Substitutions in a minibinder against tRNA pseudouridine synthase C

The target was tRNA pseudouridine synthase C from Verrucomicrobiae: MIPPLRILFQDEHLVAIDKPAGMIVHRGRDEDPPEWIAMKRVRDELDREVHVLHRLDRPTSGVLIFALDRKTCALVQQEFEHRRVQKTYLAVVCGITPEQWVCDTPLQKSPEEPPLSALTHFETAMSAPEGSFTADPGLSLSLLKVTPTTGRYHQIRRHLLEADLPIVGDYRYAGRDRSDELGSILGTGSRMLLQAKTLLLKHPYTGEMMNLEAPADPDFCKCFPELAGEALPALG

The starting design was an 82-residue minibinder: MKPIWLMAEFKSEEDAELFFDIFFKEKKKSRLKDKTIEIDLAPEEGGKWEVEVDFDYDEEKDLEEVKKIFKKAKKIVKKLSQ

Predicted complex (target, then binder):
């Protein structure tokens, strides 16, 4: 059963949701029902035209914003195109990670296309050292605050793979066996632990900065119980 | 399995959705009918729209078939959008 649509912000021109993991933004597979397509779900619930401004991967959860009319779409698209929109993500990886680092490896969308420039900043927000998980006492985890300045296909996932730090539950890049193992240990099932945590942008009409934030995620709290009832740690 | 991503750009959202429909119609008639293939549609600069066909394959014959279907669907949409 699909969870209820969680609206984080709505006015006459814009709507932002907390996209659940597993929902595709626009279209995906030939038989995805409309309830599993975020744009169509929002359109049907609001009875309004809805315009896609950006996307999240199907397994990625978190903040997703749509325009409710064409003029607003055009104005906000300019903010995305000129990189005036700031995004942060939370990701969970295995191991104890450096305090911070940058990956700028260019990313190729397909074998027939040249690599495009890409840049992702990583910061360790907290760690769970060995001994934190009864089912696997040798397991350690790190919670990463991730700031991409470009938006290439699977960018965060591929840049973390480059660092040999595939995201917990990323079946494509960490593999089935490892992802199943970690999901069982952590109680997170098949969930990929990547969340679009914040989206900061200028409202196209009022000029006010909008700071949209997804609420604490229960699966992240299973890995880091300290997150329950607290604000984003990396904002401290 | 090996991942492949195939990308095309269209003048409009409507053309990208037409690509989606044609692609899956051809897929159903092909050796790929029971394979999972995902097509992401996203806006790009200047009102254009991009499609990204995402497929994990085992056999080279399946790779050849997905490329064939992709090229066919792209050509049909480009002709219809003139």
């Amino acid at each position: 059963m699909i969870p209820p649509l969680r609206i984080l912000f709505q006015d006459e021109h814009l709507v932002a949701i907390d996209k659940p993991a597993g929902m595709i933004v626009h279209r995906g597979r030939d038989e995805d029902p409309p309830e599993w397509i975020a744009m169509k779900r929002v359109r049907d619930e609001l009875d309004r035209e809805v315009h896609v401004l950006h996307r999240l991967d199907r397994p990625t959860s978190g903040v997703l914003i749509f325009a409710l009319d064409r003029k607003t779409c055009a104005l906000v698209q300019q903010e995305f195109e000129h990189r005036r929109v700031q995004k942060t993500y939370l990701a969970v990886v295995c191991g104890i990670t450096p305090e911070q680092w940058v990956c700028d490896t260019p990313l190729q969308k397909s074998p027939e296309e040249p690599p495009l420039s890409a840049l992702t900043h990583f910061e360790t927000a907290m760690s769970a050292p060995e001994g934190s998980f009864t089912a696997d006492p040798g397991l350690s985890l790190s919670l990463l605050k991730v700031t991409p300045t470009t938006g290439r296909y699977h960018q965060i996932r591929r840049h973390l793979l480059e660092a040999d730090l595939p995201i917990v539950g990323d079946y494509r890049y960490a593999g089935r066996d490892r992802s199943d193992e970690l999901g069982s240990i952590l109680g997170t099932g098949s969930r990929m632990l990547l969340q679009a945590k914040t989206l900061l942008l200028k409202h196209p009409y009022t000029g006010e900065m909008m700071n949209l934030e997804a609420p604490a995620d229960p699966d992240f709290c299973k890995c880091f119980p300290e997150l329950a009832g607290e604000a984003l740690p990396a904002l401290g | 399995m090996k991942p492949i991503w195939l990308m095309a750009e269209f003048k409009s959202e409507e053309d990208a959705e037409l690509f989606f429909d044609i692609f899956f119609k051809e897929k159903k008639k092909s050796r790929l009918k029971d394979k999972t293939i995902e097509i992401d549609l996203a806006p790009e600069e200047g009102g254009k729209w991009e499609v990204e066909v995402d497929f994990d394959y085992d056999e080279e014959k399946d790779l050849e078939e997905v490329k064939k279907i992709f090229k066919k669907a792209k050509k049909i949409v480009k002709k219809l959008s003139q």

The site consisted mostly of target loops rich in arginine. The binder's first helix and second strand met the loop from H26 to D30, and that strand continued past target R55 toward E81. The binder's first and third strands faced target K109, Y153 and R172. All structures and binding effects here were predicted from modelled interfaces, not measured. Each candidate was built on the current lead, the best design up to that point.

The first candidate, E17I/I39Q/D54W, ranked far worse than the starting design. Originally, binder E17 formed a salt bridge with target R27, I39 made a backbone hydrogen bond with target G28, and D54 engaged target Y153 and R172. The altered binder could not be placed reliably, so there were no new contacts to explain the loss.

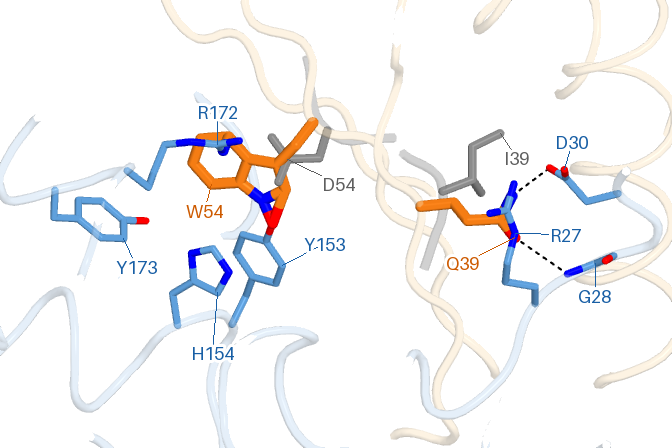
I39Q and D54W near target G28, Y153 and R172, with old side chains gray, new ones orange and target residues blue. Here and below, any dashes link polar atoms that lie close in one sampled model; the text counts only contacts that most of the models share.

K28V, in the first helix, left computed binding about level. The lysine had only grazed target D30, and the valine found no lasting contact, suggesting a peripheral position.

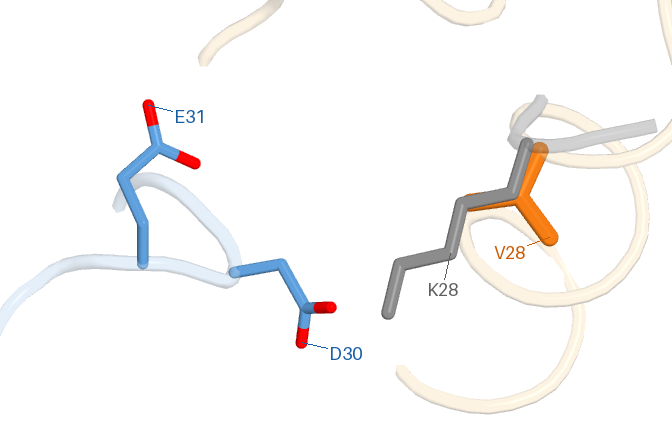
K28V beside target D30 and E31.

With F24N/E38Q/W49L, computed binding went down sharply. Binder N24 hydrogen-bonded to target D30 but lacked the phenylalanine's contact with R29. Neutral Q38 offered a hydrogen bond to target R58 where glutamate had formed salt bridges with R29 and R58, and L49 lost the tryptophan's contact with target H26. Lost charge and lost aromatic surface were both plausible causes.

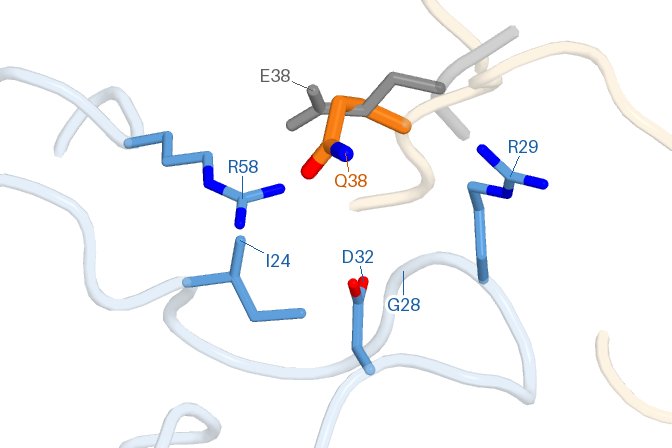
E38Q among target G28, R29 and R58.

D40W, on the second strand, was predicted to impair binding. The tryptophan lay against target I24, R55 and D57, but gave up the aspartate's salt bridge to R55. Here a complementary charge appeared to be worth more than a broad contact surface.

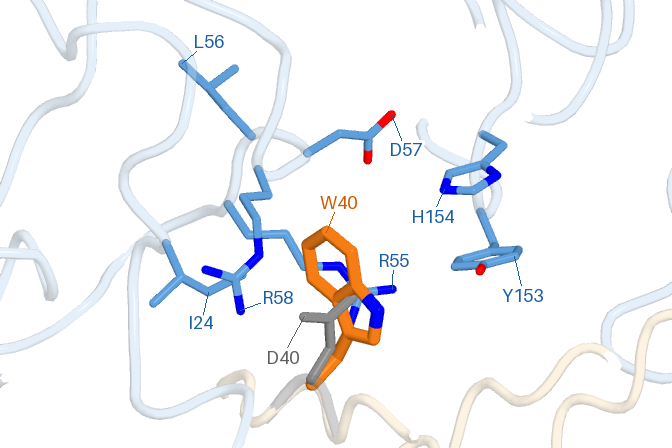
D40W with target I24, R55 and D57.

D56K ranked about even with the starting design. Reversing this third-strand charge removed a salt bridge to target R172 and left the lysine without a stable partner. That bridge apparently contributed little, although a new hydrogen bond from binder E17 to target H26 may have offset its loss.

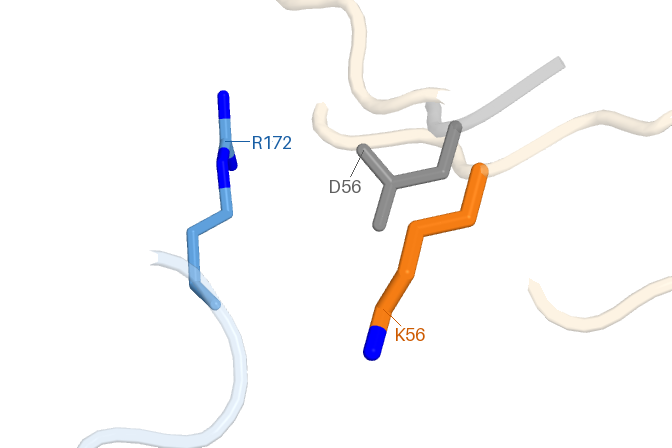
D56K next to target R172.

F20L/L41W/P43Y ranked far worse. Binder F20 had covered target R27 through D30, L41 had rested against target H26 and R27, and P43 against target V52 and L53. No dependable bound arrangement emerged. Shrinking the helix residue while enlarging the strand residues may have spoiled the fit, but contacts could not confirm this.

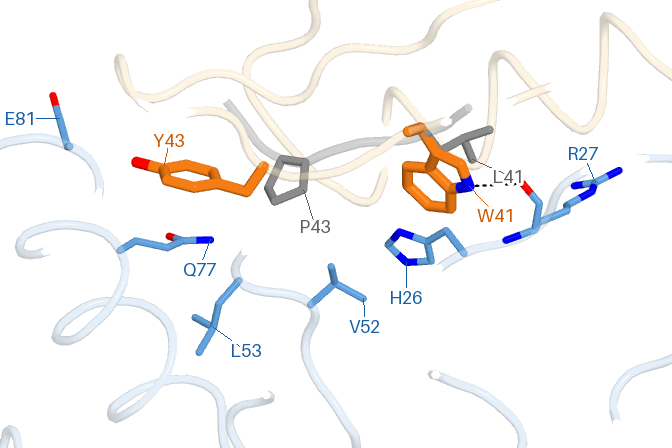
P43Y and L41W near target H26, R27, V52 and L53.

D54W alone made no appreciable difference to computed binding. The tryptophan kept a hydrogen bond to target Y153 and leaned on Y153 and R172, perhaps making up for the lost R172 salt bridge. The first candidate's decline therefore probably arose from E17I, I39Q or the combination.

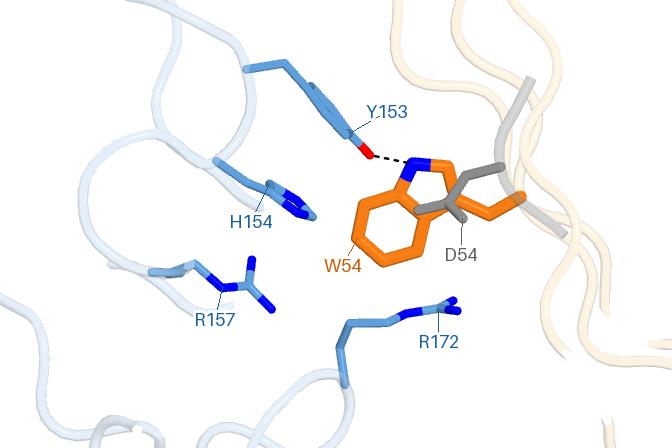
D54W alongside target Y153 and R172.

F20W was predicted to improve binding and became the current lead. Like phenylalanine, tryptophan spread over target R27 through D30, but its ring NH could also donate a hydrogen bond to the backbone of G28. Glycine leaves its backbone accessible, which probably suited a flat ring carrying a donor. The gain came despite the loss of binder E17's salt bridge to target R27.

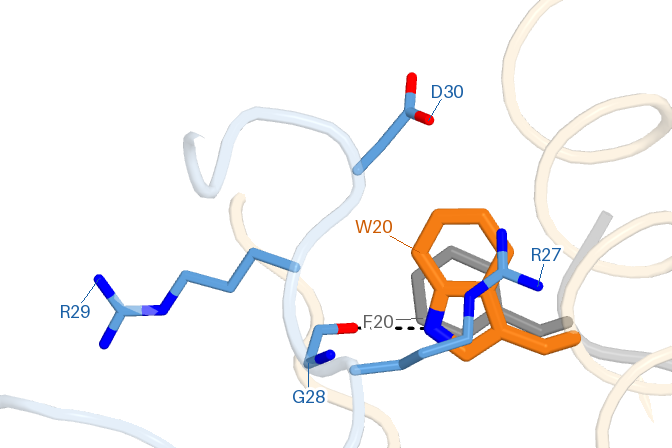
F20W against target R27, G28, R29 and D30.

When P3F/W5H/E44A was added to F20W, computed binding went up, and all three substitutions were carried forward. On the first strand, F3 reached target Y173 as well as R172. The smaller H5 retained contact with target Y153 and a hydrogen bond to the K109 backbone, while releasing S110 and P111. Binder position 44 only brushed target E81 before and after, and E17 regained its bridge to target R27. No single substitution could be credited.

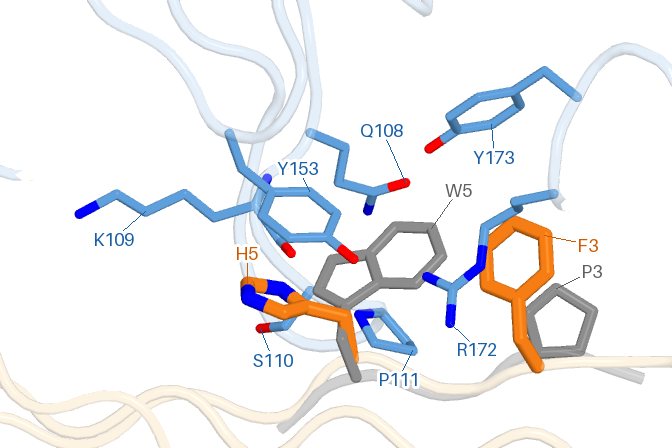
W5H and P3F with target K109, Y153, R172 and Y173.

L6M ranked alongside the current lead and was not kept. Leucine and methionine alike made only glancing contact with target S110, so this first-strand exchange had little to act on.

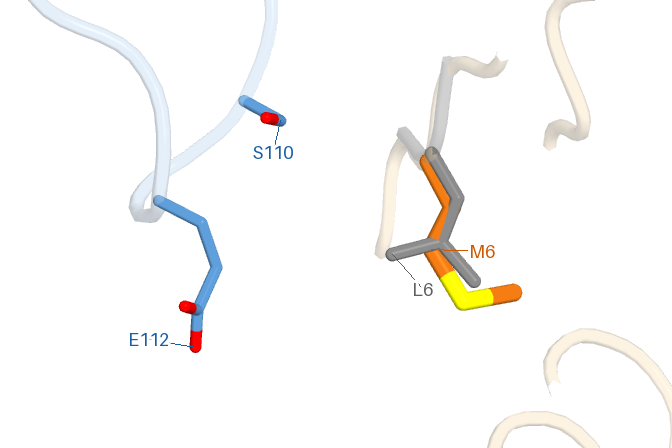
L6M near target S110 and E112.

E17D/A42D/E45Y was predicted to impair binding. The shorter D17 still paired with target R27 but no longer lay against H26. Binder D42 added a salt bridge to target R55, and Y45 a hydrogen bond to the backbone of target E81. The lost H26 contact may have mattered, and new polar bonds do not always repay the cost of shedding water, but the cause was not isolated.

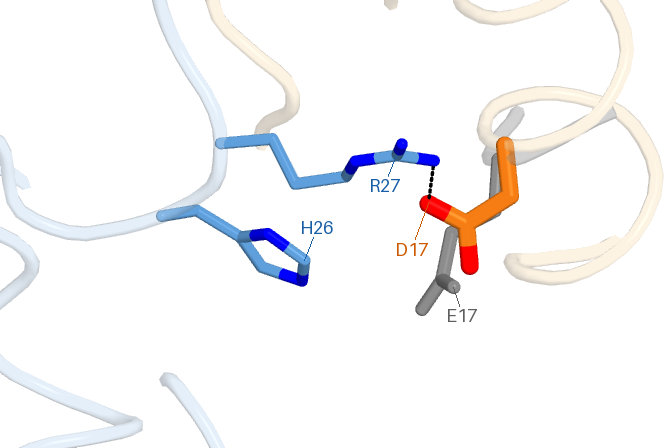
E17D beside target H26 and R27.

E52D ranked better and joined the current lead. Shorter by one methylene, this third-strand acid kept its salt bridge to target R55 and restored contact with Y153. Elsewhere, binder E9 gained a salt bridge to target K109, while F3 lost target Y173 and H5 lost its bond to the target backbone. The shorter side chain may have let the sheet settle more favorably overall.

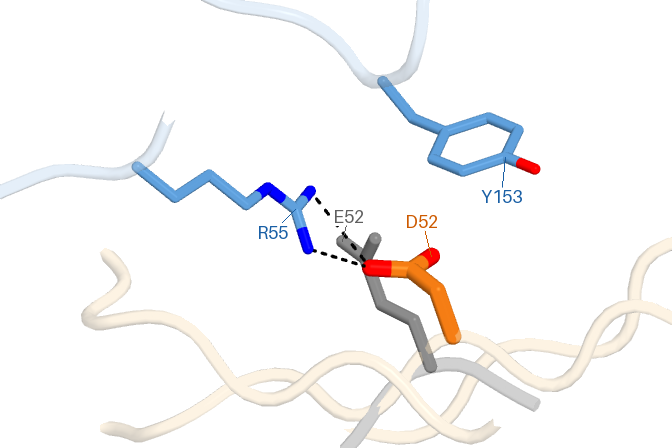
E52D with target R55 and Y153.

Computed binding held steady with D54E, which was not retained. The longer acid hydrogen-bonded to target H154 as well as Y153, but let go of R172. As with tryptophan here, preserving the Y153 bond while exchanging other contacts seemed an even trade.

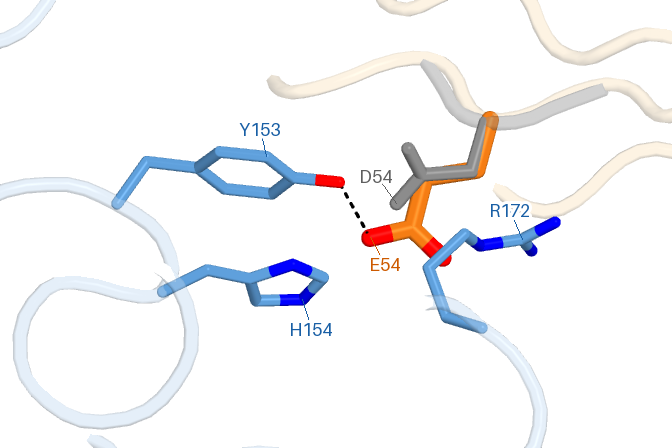
D54E among target Y153, H154 and R172.

T36A was predicted to have little effect on binding, and the current lead stood. This loop threonine had touched target R29, whereas alanine made no consistent contact. Binder W20, F24 and E38 also met that arginine, which may have made the threonine dispensable.

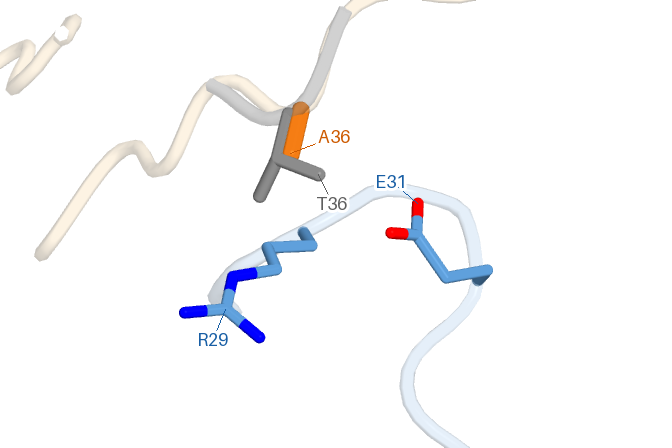
T36A near target R29 and E31.

The next candidate, G46K, ranked about the same and was set aside. This loop position hydrogen-bonded to target E81 through its backbone, and lysine preserved that bond without adding a salt bridge.

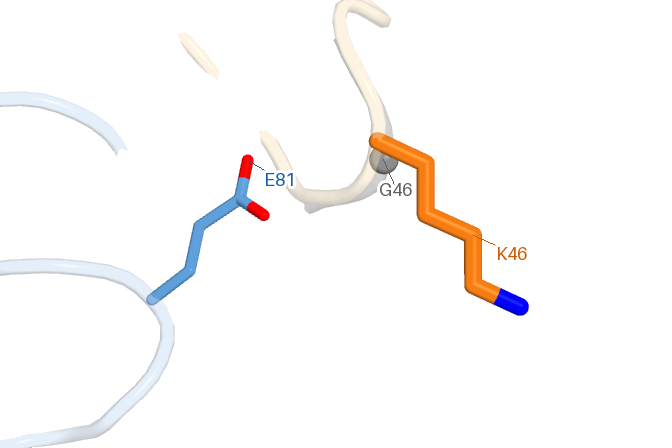
G46K next to target E81.

Computed binding went down with I37Y/D40T/D52L. Binder position 37 remained marginal to the interface. T40 still touched target R55 and L52 still touched target Y153, but neither could form the aspartates' salt bridges to R55. Together with D40W, this suggested that R55 favored acidic partners, though the substitutions were not tested separately.

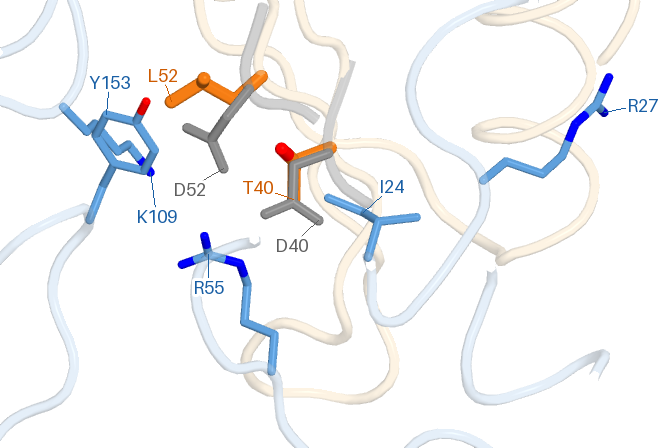
D40T and D52L around target R55 and Y153.

F3P/H5R/W20Y ranked far worse than the current lead. Proline scarcely reached target R172, and binder R5 brought a positive charge close to target R55 and R158. Y20 hydrogen-bonded to the target backbone from G28 to D30 but covered less of that loop than tryptophan. Charge repulsion and reduced aromatic contact could each have contributed.

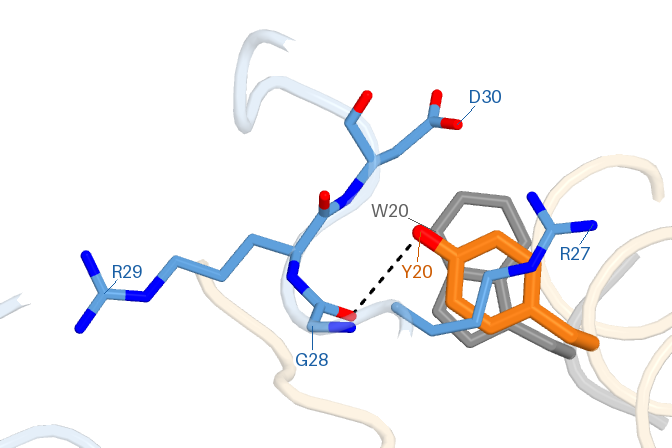
W20Y against target R27, G28, R29 and D30.

The best design overall carried P3F/W5H/F20W/E44A/E52D, ranked far better than the start and had a confidently predicted interface. Its sequence was: MKFIHLMAEFKSEEDAELFWDIFFKEKKKSRLKDKTIEIDLAPAEGGKWEVDVDFDYDEEKDLEEVKKIFKKAKKIVKKLSQ

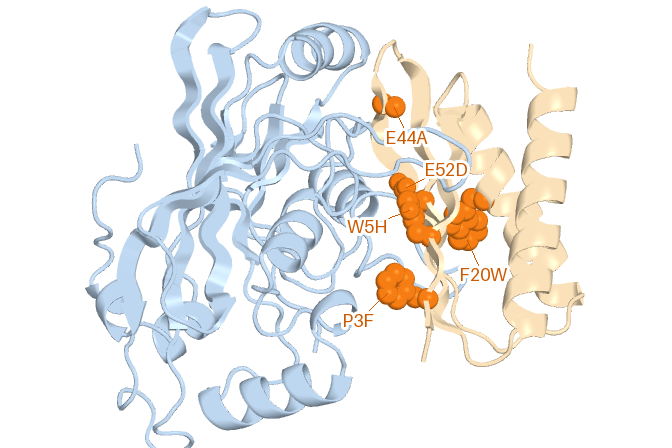
The final complex, with the target pale blue, the binder pale orange and side chains that differ from the start as orange spheres.

The predictions favored a binder that covered the target's H26 to D30 loop with aromatic side chains and bonded to its backbone. Tryptophan at binder position 20 had the clearest support. Binder F24, L41 and W49 added surface along this loop, I39 supplied a backbone hydrogen bond, and P43 met target V52 and L53, although these positions were changed only in groups.

The target's arginines appeared to favor acids: binder E38 facing target R29 and R58, and especially aspartates at binder positions 40 and 52 facing target R55. On the first strand, F3 and H5 were favored as part of a combined change. Binder positions 6, 28, 36, 46, 54 and 56 tolerated the single substitutions tried. The predictions argued against trading the acids near target R55 for neutral side chains and, more tentatively, against placing positive charge at binder position 5, shrinking the aromatics over the loop or adding bulk at positions 41 and 43.